# Designing a nanobody against TusB

Target, protein TusB from Moorella: MLVLLTRSPFQRQDYRRNLQLAMTQPGSEVILIQDAVLALHKAPADYQEMVDQARVQGINFYALAADLEARGLDTKATYPGTRVIDYGEMVDLAVKHGKVL

Starting nanobody, numbered sequentially along the chain: EVQLVESGGGLVQPGGSLRLSCAASDYPFSTSPFGWYRQAPGKGREFVAAITSSGRTNYADSVKGRFTISRDNSKNTVYLQMNSLRAEDTAVYYCAAPKSPYEPGLYWGQGTQVTVSS

Structure prediction before any mutation:
Amino acid sequence: MLVLLTRSPFQRQDYRRNLQLAMTQPGSEVILIQDAVLALHKAPADYQEMVDQARVQGINFYALAADLEARGLDTKATYPGTRVIDYGEMVDLAVKHGKVL
Amino acid sequence: EVQLVESGGGLVQPGGSLRLSCAASDYPFSTSPFGWYRQAPGKGREFVAAITSSGRTNYADSVKGRFTISRDNSKNTVYLQMNSLRAEDTAVYYCAAPKSPYEPGLYWGQGTQVTVSS
Repeated sequence: MLVLLTRSPFQRQDYRRNLQLAMTQPGSEVILIQDAVLALHKAPADYQEMVDQARVQGINFYALAADLEARGLDTKATYPGTRVIDYGEMVDLAVKHGKVL
Repeated sequence: EVQLVESGGGLVQPGGSLRLSCAASDYPFSTSPFGWYRQAPGKGREFVAAITSSGRTNYADSVKGRFTISRDNSKNTVYLQMNSLRAEDTAVYYCAAPKSPYEPGLYWGQGTQVTVSS
């Protein structure tokens, strides 16, 4: 499945349920959009641990370049464990999975 | 070159125990999570257990209470203690770690065979 995270992990903790669901379905992927991209600048330790756990379970993480740019984050910077993508790549991921949360 | 090398597999009777080891080299071990996967003949590779750099663990439902993942940062080694083994646990067991940072996916070891048979 494809999971869209939209909120900063400092503001909301719904990422826990969403990442747990992704980890139950092999081949799931996660896109950070909107305020969720702020996690690439700074995130709670609990969030980072859950992301690390998801990554070792084969969950891939992406962040939307437009949302990084809108928040003043460098779209060409290195973000460990997360690939920066454009809208076209986001659409491709949505078509690939068919189920989006 | 990143290398993950599994060891400790073998033949064991049902109800028995084995301890698998995964030695990592050329990898940032102490700051990285690790996992164990297994693949039975004719089946896909399935998740078994994971451990974060802080030691937080997660298990597949089929192995909870029987398997324990652990790590030793001083030896760059991850372990899987397997107790109360069943015939259904027969598989090749693989160690896995996330690829670094620009690349989705996992590094894999070559695997170690575990066979549970009477």

All structures and binding effects here are computed predictions, not measurements.

## The CDR2 and CDR3 loops

Q: Binder Arg56 grazes target Glu49, while binder Tyr102 rests against target Thr78 and hydrogen-bonds to it. Does Arg56→Asn/Tyr102→Gly leave binding unchanged?

A: No, predicted binding goes up, and this variant becomes the current lead. Asn56 hydrogen-bonds to target Glu49, and Gly102 makes a backbone-to-backbone hydrogen bond with target Tyr79. Glycine may let CDR3 approach more closely, though either edit could be responsible.

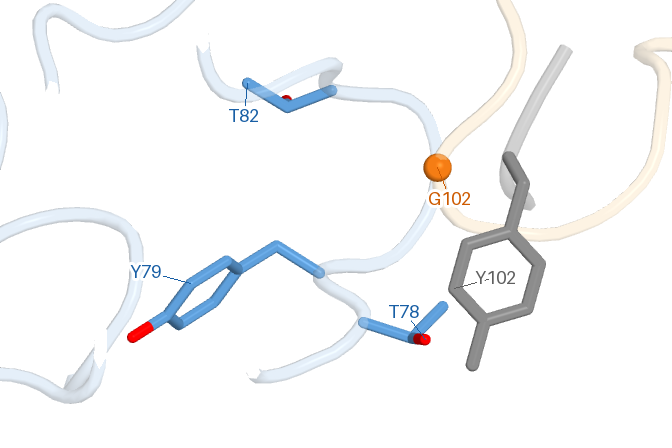
Tyr102→Gly beside target Thr78, Tyr79 and Thr82, with the old side chain gray, the new residue orange and the target blue. The close-ups each come from a single predicted structure, whose polar contacts are dashed; the text follows the consensus of the predictions, so the two can differ.

Q: Binder Ala50 sits against target Val56, and binder Glu103 has no steady partner. If the current lead acquires Ala50→Thr/Glu103→Leu, which way does binding move?

A: Sharply downward, the prediction says. The variant has no reliable placement on the target, so contacts cannot explain the loss or assign it to either edit.

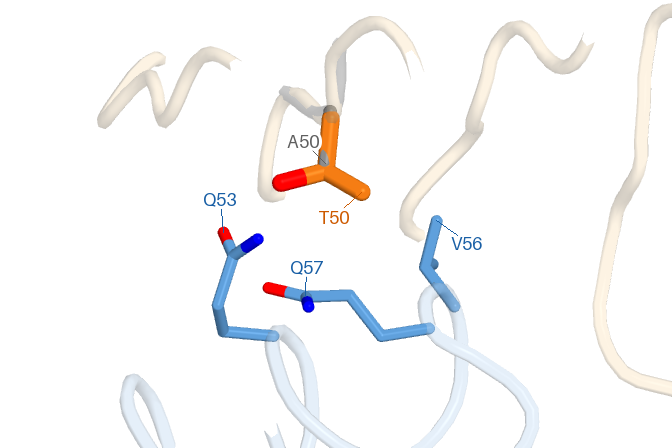
Ala50→Thr, overlaid on the earlier pose, near target Gln53, Val56 and Gln57.

Q: In CDR3, Pro98 leans on target Arg55, which binder Lys99 only brushes. Does Pro98→Gln/Lys99→Tyr make a weaker binder?

A: Yes, it is predicted to be weaker. Gln98 contacts target Arg55 and Gly81, Tyr99 grazes that glycine, and binder Glu103 gains a salt bridge to target Arg83. These added contacts do not explain the decline, though losing proline may loosen the loop.

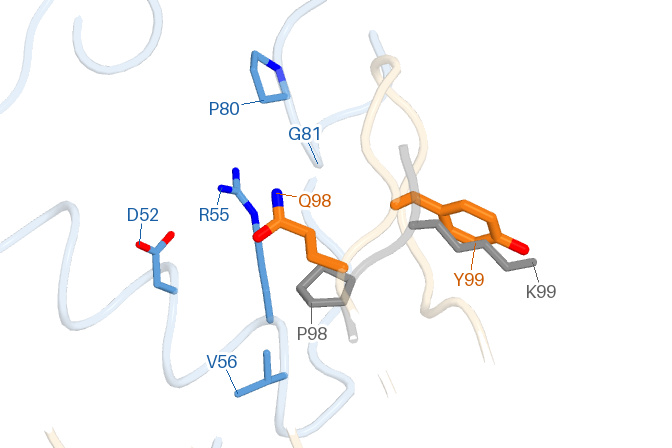
Pro98→Gln/Lys99→Tyr with target Arg55, Val56, Pro80 and Gly81.

Q: Binder Pro98 contacts target Arg55, and binder Leu106 lies against target Val56 and Gly58. Would Pro98→Ile/Leu106→Ile bind better or worse than the current lead?

A: Worse, as modelled. Ile98 reaches target Val56 as well as Arg55, but Ile106 only skims the surface. Isoleucine branches close to the backbone, which may fit poorly at either position.

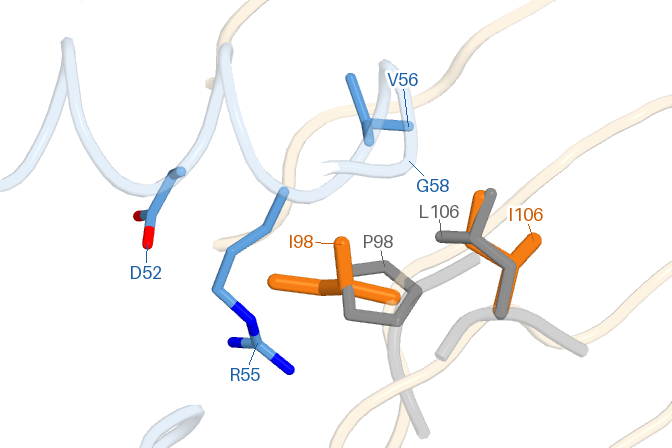
Pro98→Ile/Leu106→Ile with target Asp52, Arg55, Val56 and Gly58.

Q: Binder Ser54 hydrogen-bonds to target Glu49, and binder Pro104 rests on target Asn60 and Arg83. How would you sort Ser54→Asp/Pro104→Thr: stronger, weaker or no change?

A: Weaker, by prediction. Thr104 keeps the proline's partners and adds target Tyr62, while binder Leu106 loses target Gly58. Asp54 puts a negative charge beside target Glu49, so repulsion in place of a hydrogen bond is a plausible cause.

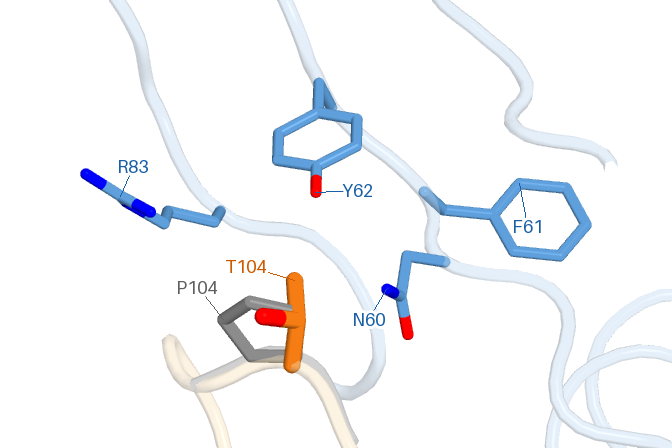
Pro104→Thr with target Asn60, Phe61, Tyr62 and Arg83.

Q: Binder Gly35 grazes target Val56, binder Thr52 and Ser54 hydrogen-bond to target Glu49, and binder Gly102 bonds to the backbone of target Tyr79. Would Gly35→Ala/Thr52→Gly/Ser54→Phe/Gly102→Ser disrupt binding?

A: Yes, predicted binding is badly disrupted. Ala35 meets target Val56 and Phe54 meets target Gln48, but the hydrogen bonds to target Glu49 and Tyr79 disappear. The binder's framework residues Tyr37 and Phe47 also lose contacts with target Gln57. Removing the CDR2 hydroxyls probably contributes.

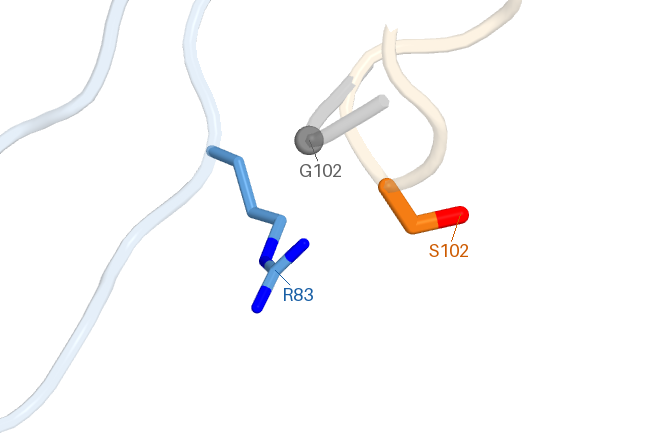
Gly102→Ser near target Arg83, with the old binder overlaid on the new pose.

## Around target Val56

Q: Binder Ala50 contacts target Val56, and binder Ser53 has no steady partner. In CDR3, Pro98 touches target Arg55, and Pro101 touches target Thr78 and Pro80. Does Ala50→Thr/Ser53→Lys/Pro98→Leu/Pro101→Ser leave binding unchanged?

A: No, computed binding rises, and all four edits pass into the current lead. Thr50 hydrogen-bonds to target Gln53 and fits against Val56 and Gln57, while Leu98 spans target Asp52, Arg55 and Val56. Lys53 and Ser101 make only glancing contacts.

Fuller coverage of this target helix may outweigh the contacts lost at binder Asn56 and Pro104, though no edit is isolated. Thr50 is evidently acceptable in this combination, despite its earlier result alongside Leu103.

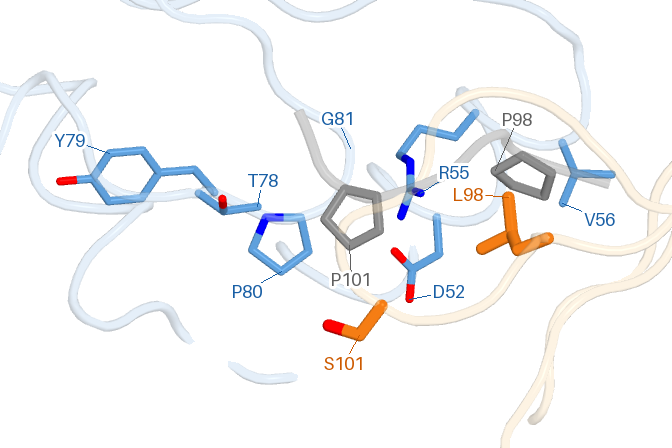
Pro98→Leu/Pro101→Ser with target Asp52, Arg55, Val56, Thr78 and Pro80.

Q: Binder Phe34 and Gly35 brush target Val56. In CDR2, Asn56 and Thr57 graze target Gln53, and Asn56 also grazes target Glu49. If the current lead takes on Phe34→Met/Gly35→Asp/Asn56→Asp/Thr57→Ala, where does binding go?

A: It is expected to fall steeply, and no dependable complex emerges. The new aspartates may be unwelcome near the target's nonpolar Val56 and acidic Glu49, but there are no contacts to confirm this.

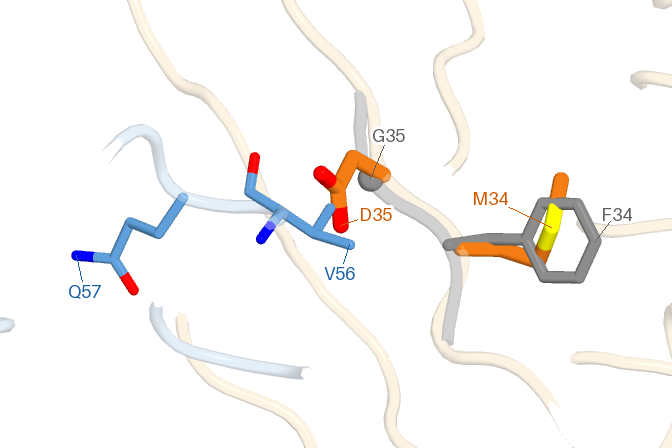
Phe34→Met/Gly35→Asp, overlaid on the earlier pose, near target Val56 and Gln57.

Q: In CDR1, Pro33 sits against target Asp52 and Val56. Binder Ser54 bonds to target Glu49 through both backbone and side chain. Might Pro33→Leu/Ser54→Asp weaken the binder?

A: Yes, it is predicted to be much weaker, and its position on the target is uncertain. Asp54 may again repel target Glu49, and leucine may be too large for the proline's space.

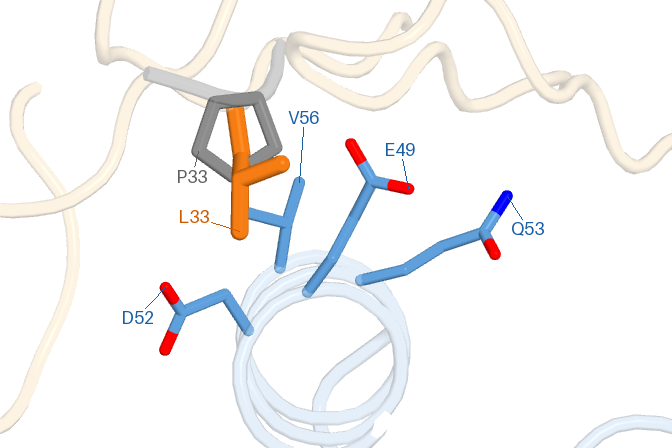
Pro33→Leu, overlaid on the earlier pose, near target Glu49, Asp52, Gln53 and Val56.

Q: Binder Pro33, Thr50 and Leu106 all contact target Val56, and binder Glu103 grazes target Arg55. Would Pro33→Arg/Thr50→Asp/Glu103→Ile/Leu106→Trp bind better or worse than the current lead?

A: Far worse in the prediction, with no trustworthy arrangement to inspect. Crowding two charges and a bulky ring around a nonpolar valine could be costly, but the individual effects cannot be separated.

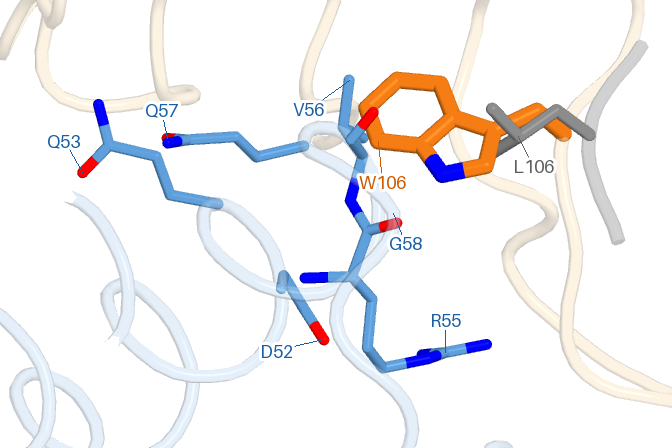
Leu106→Trp, overlaid on the earlier pose, near target Arg55, Val56, Gln57 and Gly58.

Q: Binder Thr50 engages target Gln53, Val56 and Gln57, while binder Gly102 now only brushes target Pro80. Does Thr50→Ala/Gly102→Tyr belong under stronger, weaker or no change?

A: Much weaker, as computed. Tyr102 regains target Thr78, but Ala50 keeps just a faint contact with target Val56. Losing threonine's hydrogen bond and packing is a likely cost, although the tyrosine may share the blame.

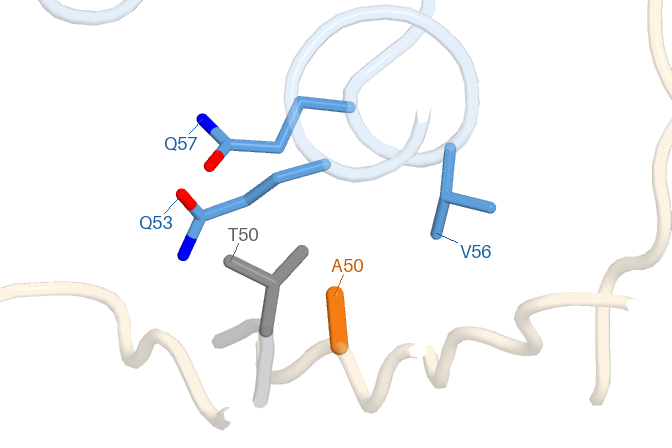
Thr50→Ala with target Gln53, Val56 and Gln57.

## Along the target helix from Glu49

Q: Binder Thr52 lies against target Glu49 and Gln53. Would Thr52→Ser disrupt binding?

A: No, it enhances predicted binding and joins the current lead. Ser52 keeps both contacts and hydrogen-bonds to target Glu49. Binder Lys53 settles against that glutamate, while binder Pro33 and the Asn56 backbone engage target Gln53. This edit alone accounts for the gain, perhaps because dropping a methyl group lets CDR2 sit closer with its hydroxyl intact.

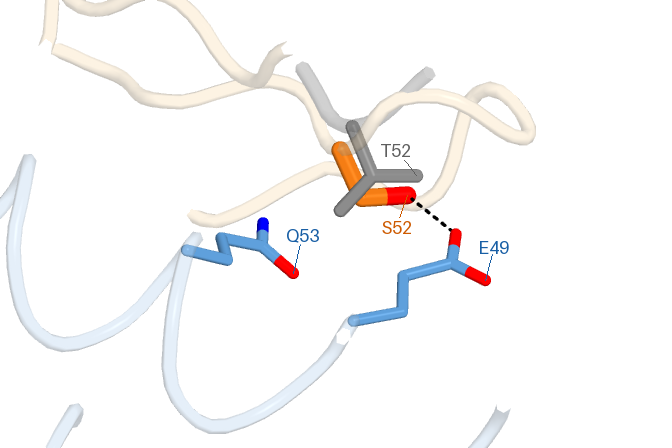
Thr52→Ser with target Glu49 and Gln53.

Q: Binder Leu98 spans target Asp52, Arg55 and Val56. Does Leu98→Phe leave binding unchanged?

A: No, modelled binding drops a long way. Phe98 touches the same residues, binder Leu106 gains target Val56, and binder Ser101 loses target Pro80. These small shifts hardly explain so large a loss, but the rigid ring may fit less well than leucine.

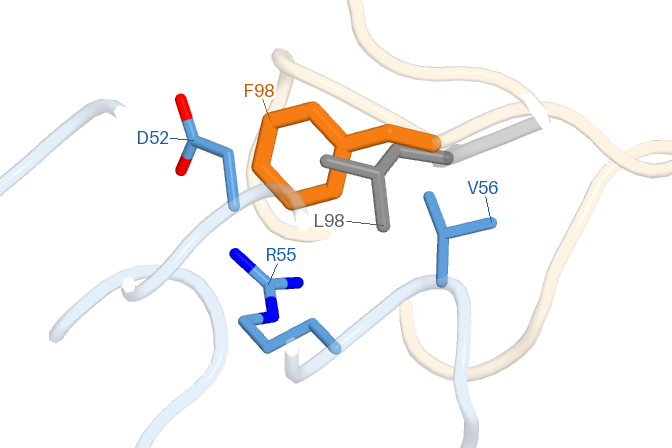
Leu98→Phe with target Asp52, Arg55 and Val56.

Q: Binder Ser52 hydrogen-bonds to target Glu49 and touches target Gln53. Suppose the current lead acquires Ser52→Asp: which way does binding move?

A: Far downward, by prediction. The aspartate still touches both residues, but the hydrogen bond is gone and its charge lies close to target Glu49. Repulsion between the carboxylates is the likely reason.

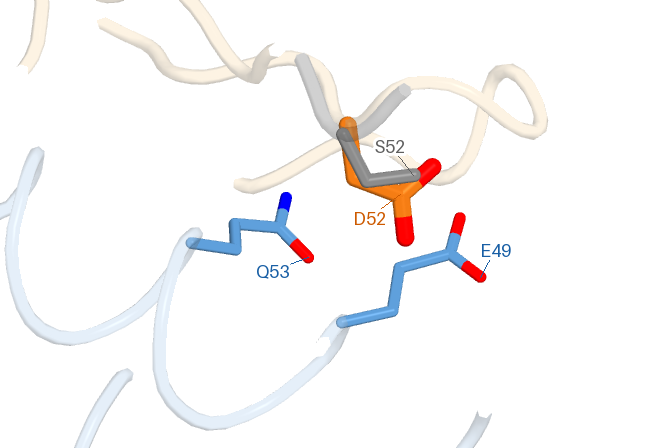
Ser52→Asp with target Glu49 and Gln53.

Q: Binder Pro33 rests on target Asp52, Gln53 and Val56, and binder Lys53 on target Glu49. Is the Pro33→Tyr/Lys53→Phe variant a weaker binder?

A: Yes, it is computed to be far weaker and cannot be placed with confidence. Tyrosine may crowd the helix, and phenylalanine removes a positive charge beside an acid. Either could matter.

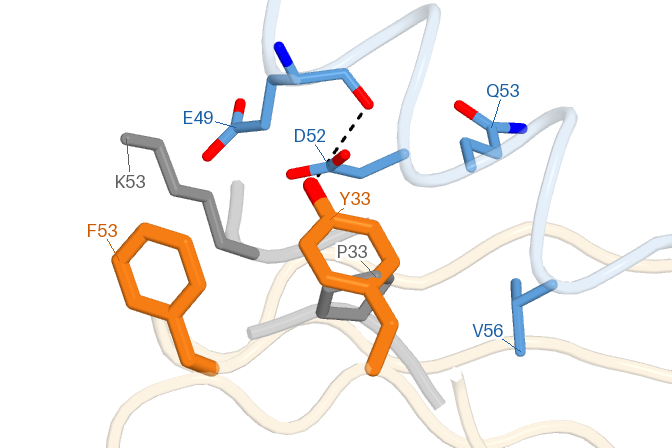
Pro33→Tyr/Lys53→Phe with target Glu49, Asp52, Gln53 and Val56.

Q: Binder Thr50 and the Asn56 backbone hydrogen-bond to target Gln53, binder Ser54 bonds to target Glu49, and binder Gly102 skims target Thr78 and Pro80. Would Thr50→Asp/Ser54→Pro/Asn56→Ala/Gly102→Ala bind better or worse than the current lead?

A: Much worse, as predicted, with no credible bound structure. Among several possible causes, proline has neither the hydroxyl nor the backbone NH that Ser54 offers to target Glu49.

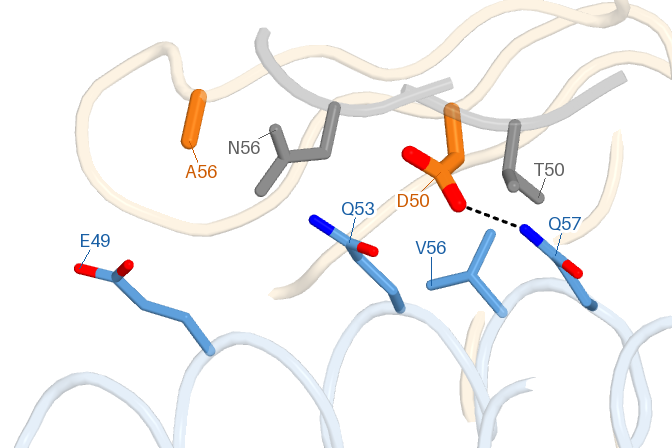
Thr50→Asp/Asn56→Ala with target Glu49, Gln53, Val56 and Gln57.

Q: Binder Ser52 bonds to target Glu49, while binder Leu106 lightly touches target Arg55 and Val56. Which bin fits Ser52→Leu/Leu106→Phe: stronger, weaker or no change?

A: Far weaker, as modelled, and the nanobody shifts on the target. Leu52 contacts target Glu49, Asp52 and Gln53 without a hydrogen bond, and Phe106 meets target Val56 and Gly58. New polar contacts form elsewhere, but binder Pro33, Thr50 and Lys53 each lose packing. The added bulk may push the binder out of a closer fit.

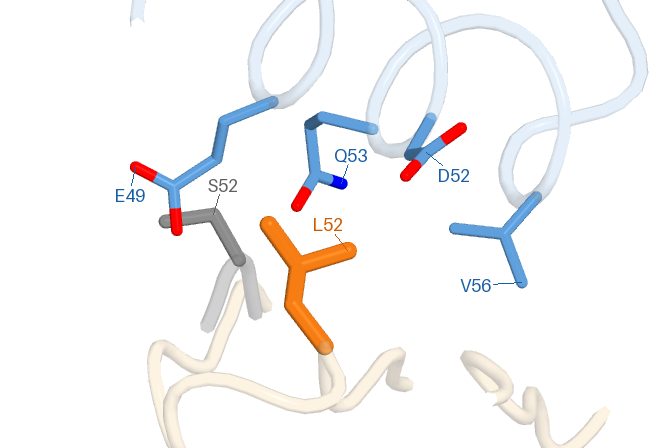
Ser52→Leu with target Glu49, Asp52, Gln53 and Val56.

Q: Binder Ser54 and Asn56 bond to target Glu49 and Gln53, respectively. Binder Leu98 covers target Asp52, Arg55 and Val56, and binder Glu103 has no stable contact. Would Ser54→Arg/Asn56→Lys/Leu98→Ile/Glu103→Asp disrupt binding?

A: Yes, predicted binding declines. Arg54 forms salt bridges with target Asp46 and Glu49, and Lys56 and Ile98 keep their predecessors' partners. However, binder Thr50 loses its hydrogen bond to target Gln53 and its packing against Val56 and Gln57, which may cost more than the salt bridges return.

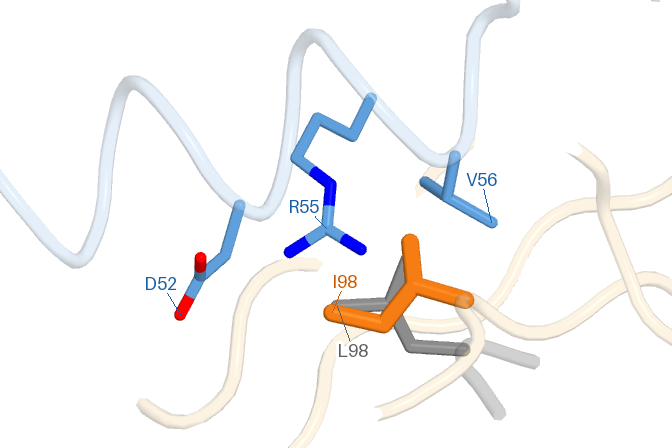
Leu98→Ile with target Asp52, Arg55 and Val56.

## The whole interface

The best design is the one reached with Thr52→Ser. It carries Ala50→Thr/Thr52→Ser/Ser53→Lys/Arg56→Asn/Pro98→Leu/Pro101→Ser/Tyr102→Gly and is predicted to bind far better than the starting nanobody, with a confidently modelled interface.

Its sequence: EVQLVESGGGLVQPGGSLRLSCAASDYPFSTSPFGWYRQAPGKGREFVATISKSGNTNYADSVKGRFTISRDNSKNTVYLQMNSLRAEDTAVYYCAALKSSGEPGLYWGQGTQVTVSS

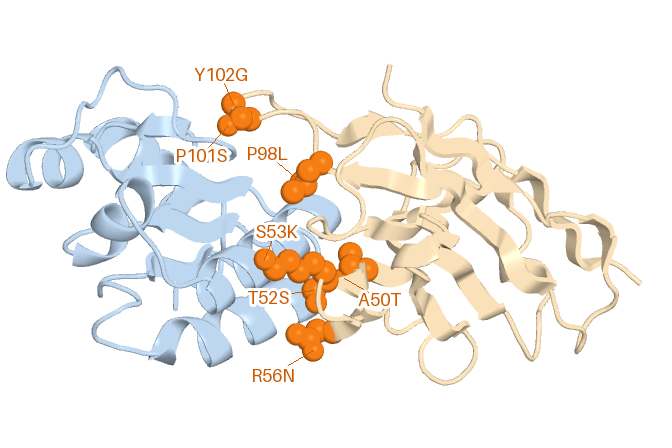
The final complex, with the target pale blue, the binder pale orange and side chains that differ from the start as orange spheres.

The predictions favor a close fit to the target's helical surface from Glu49 to Gln57. Beside target Glu49, they favor small hydrogen-bond donors at binder positions 52 and 54, with Lys53 alongside. The evidence is clearest at position 52, where serine beats both threonine and aspartate in single edits.

Around target Val56, they favor compact packing from binder Pro33, Thr50 and Leu98, with Thr50 also bonding to target Gln53. Binder Tyr37 bonds to the target backbone from Val56 to Gly58, and binder Phe47 and Asn58 hold target Gln57, though no trial edits these three. Glycine is the preferred residue at binder position 102, but it is never tested alone.

The predictions argue against acids facing target Glu49 and against phenylalanine at binder position 98. Less directly, combined edits warn against larger residues at binder positions 33 and 52, aspartate at 50, and new salt bridges gained at the expense of Thr50's fit on the helix.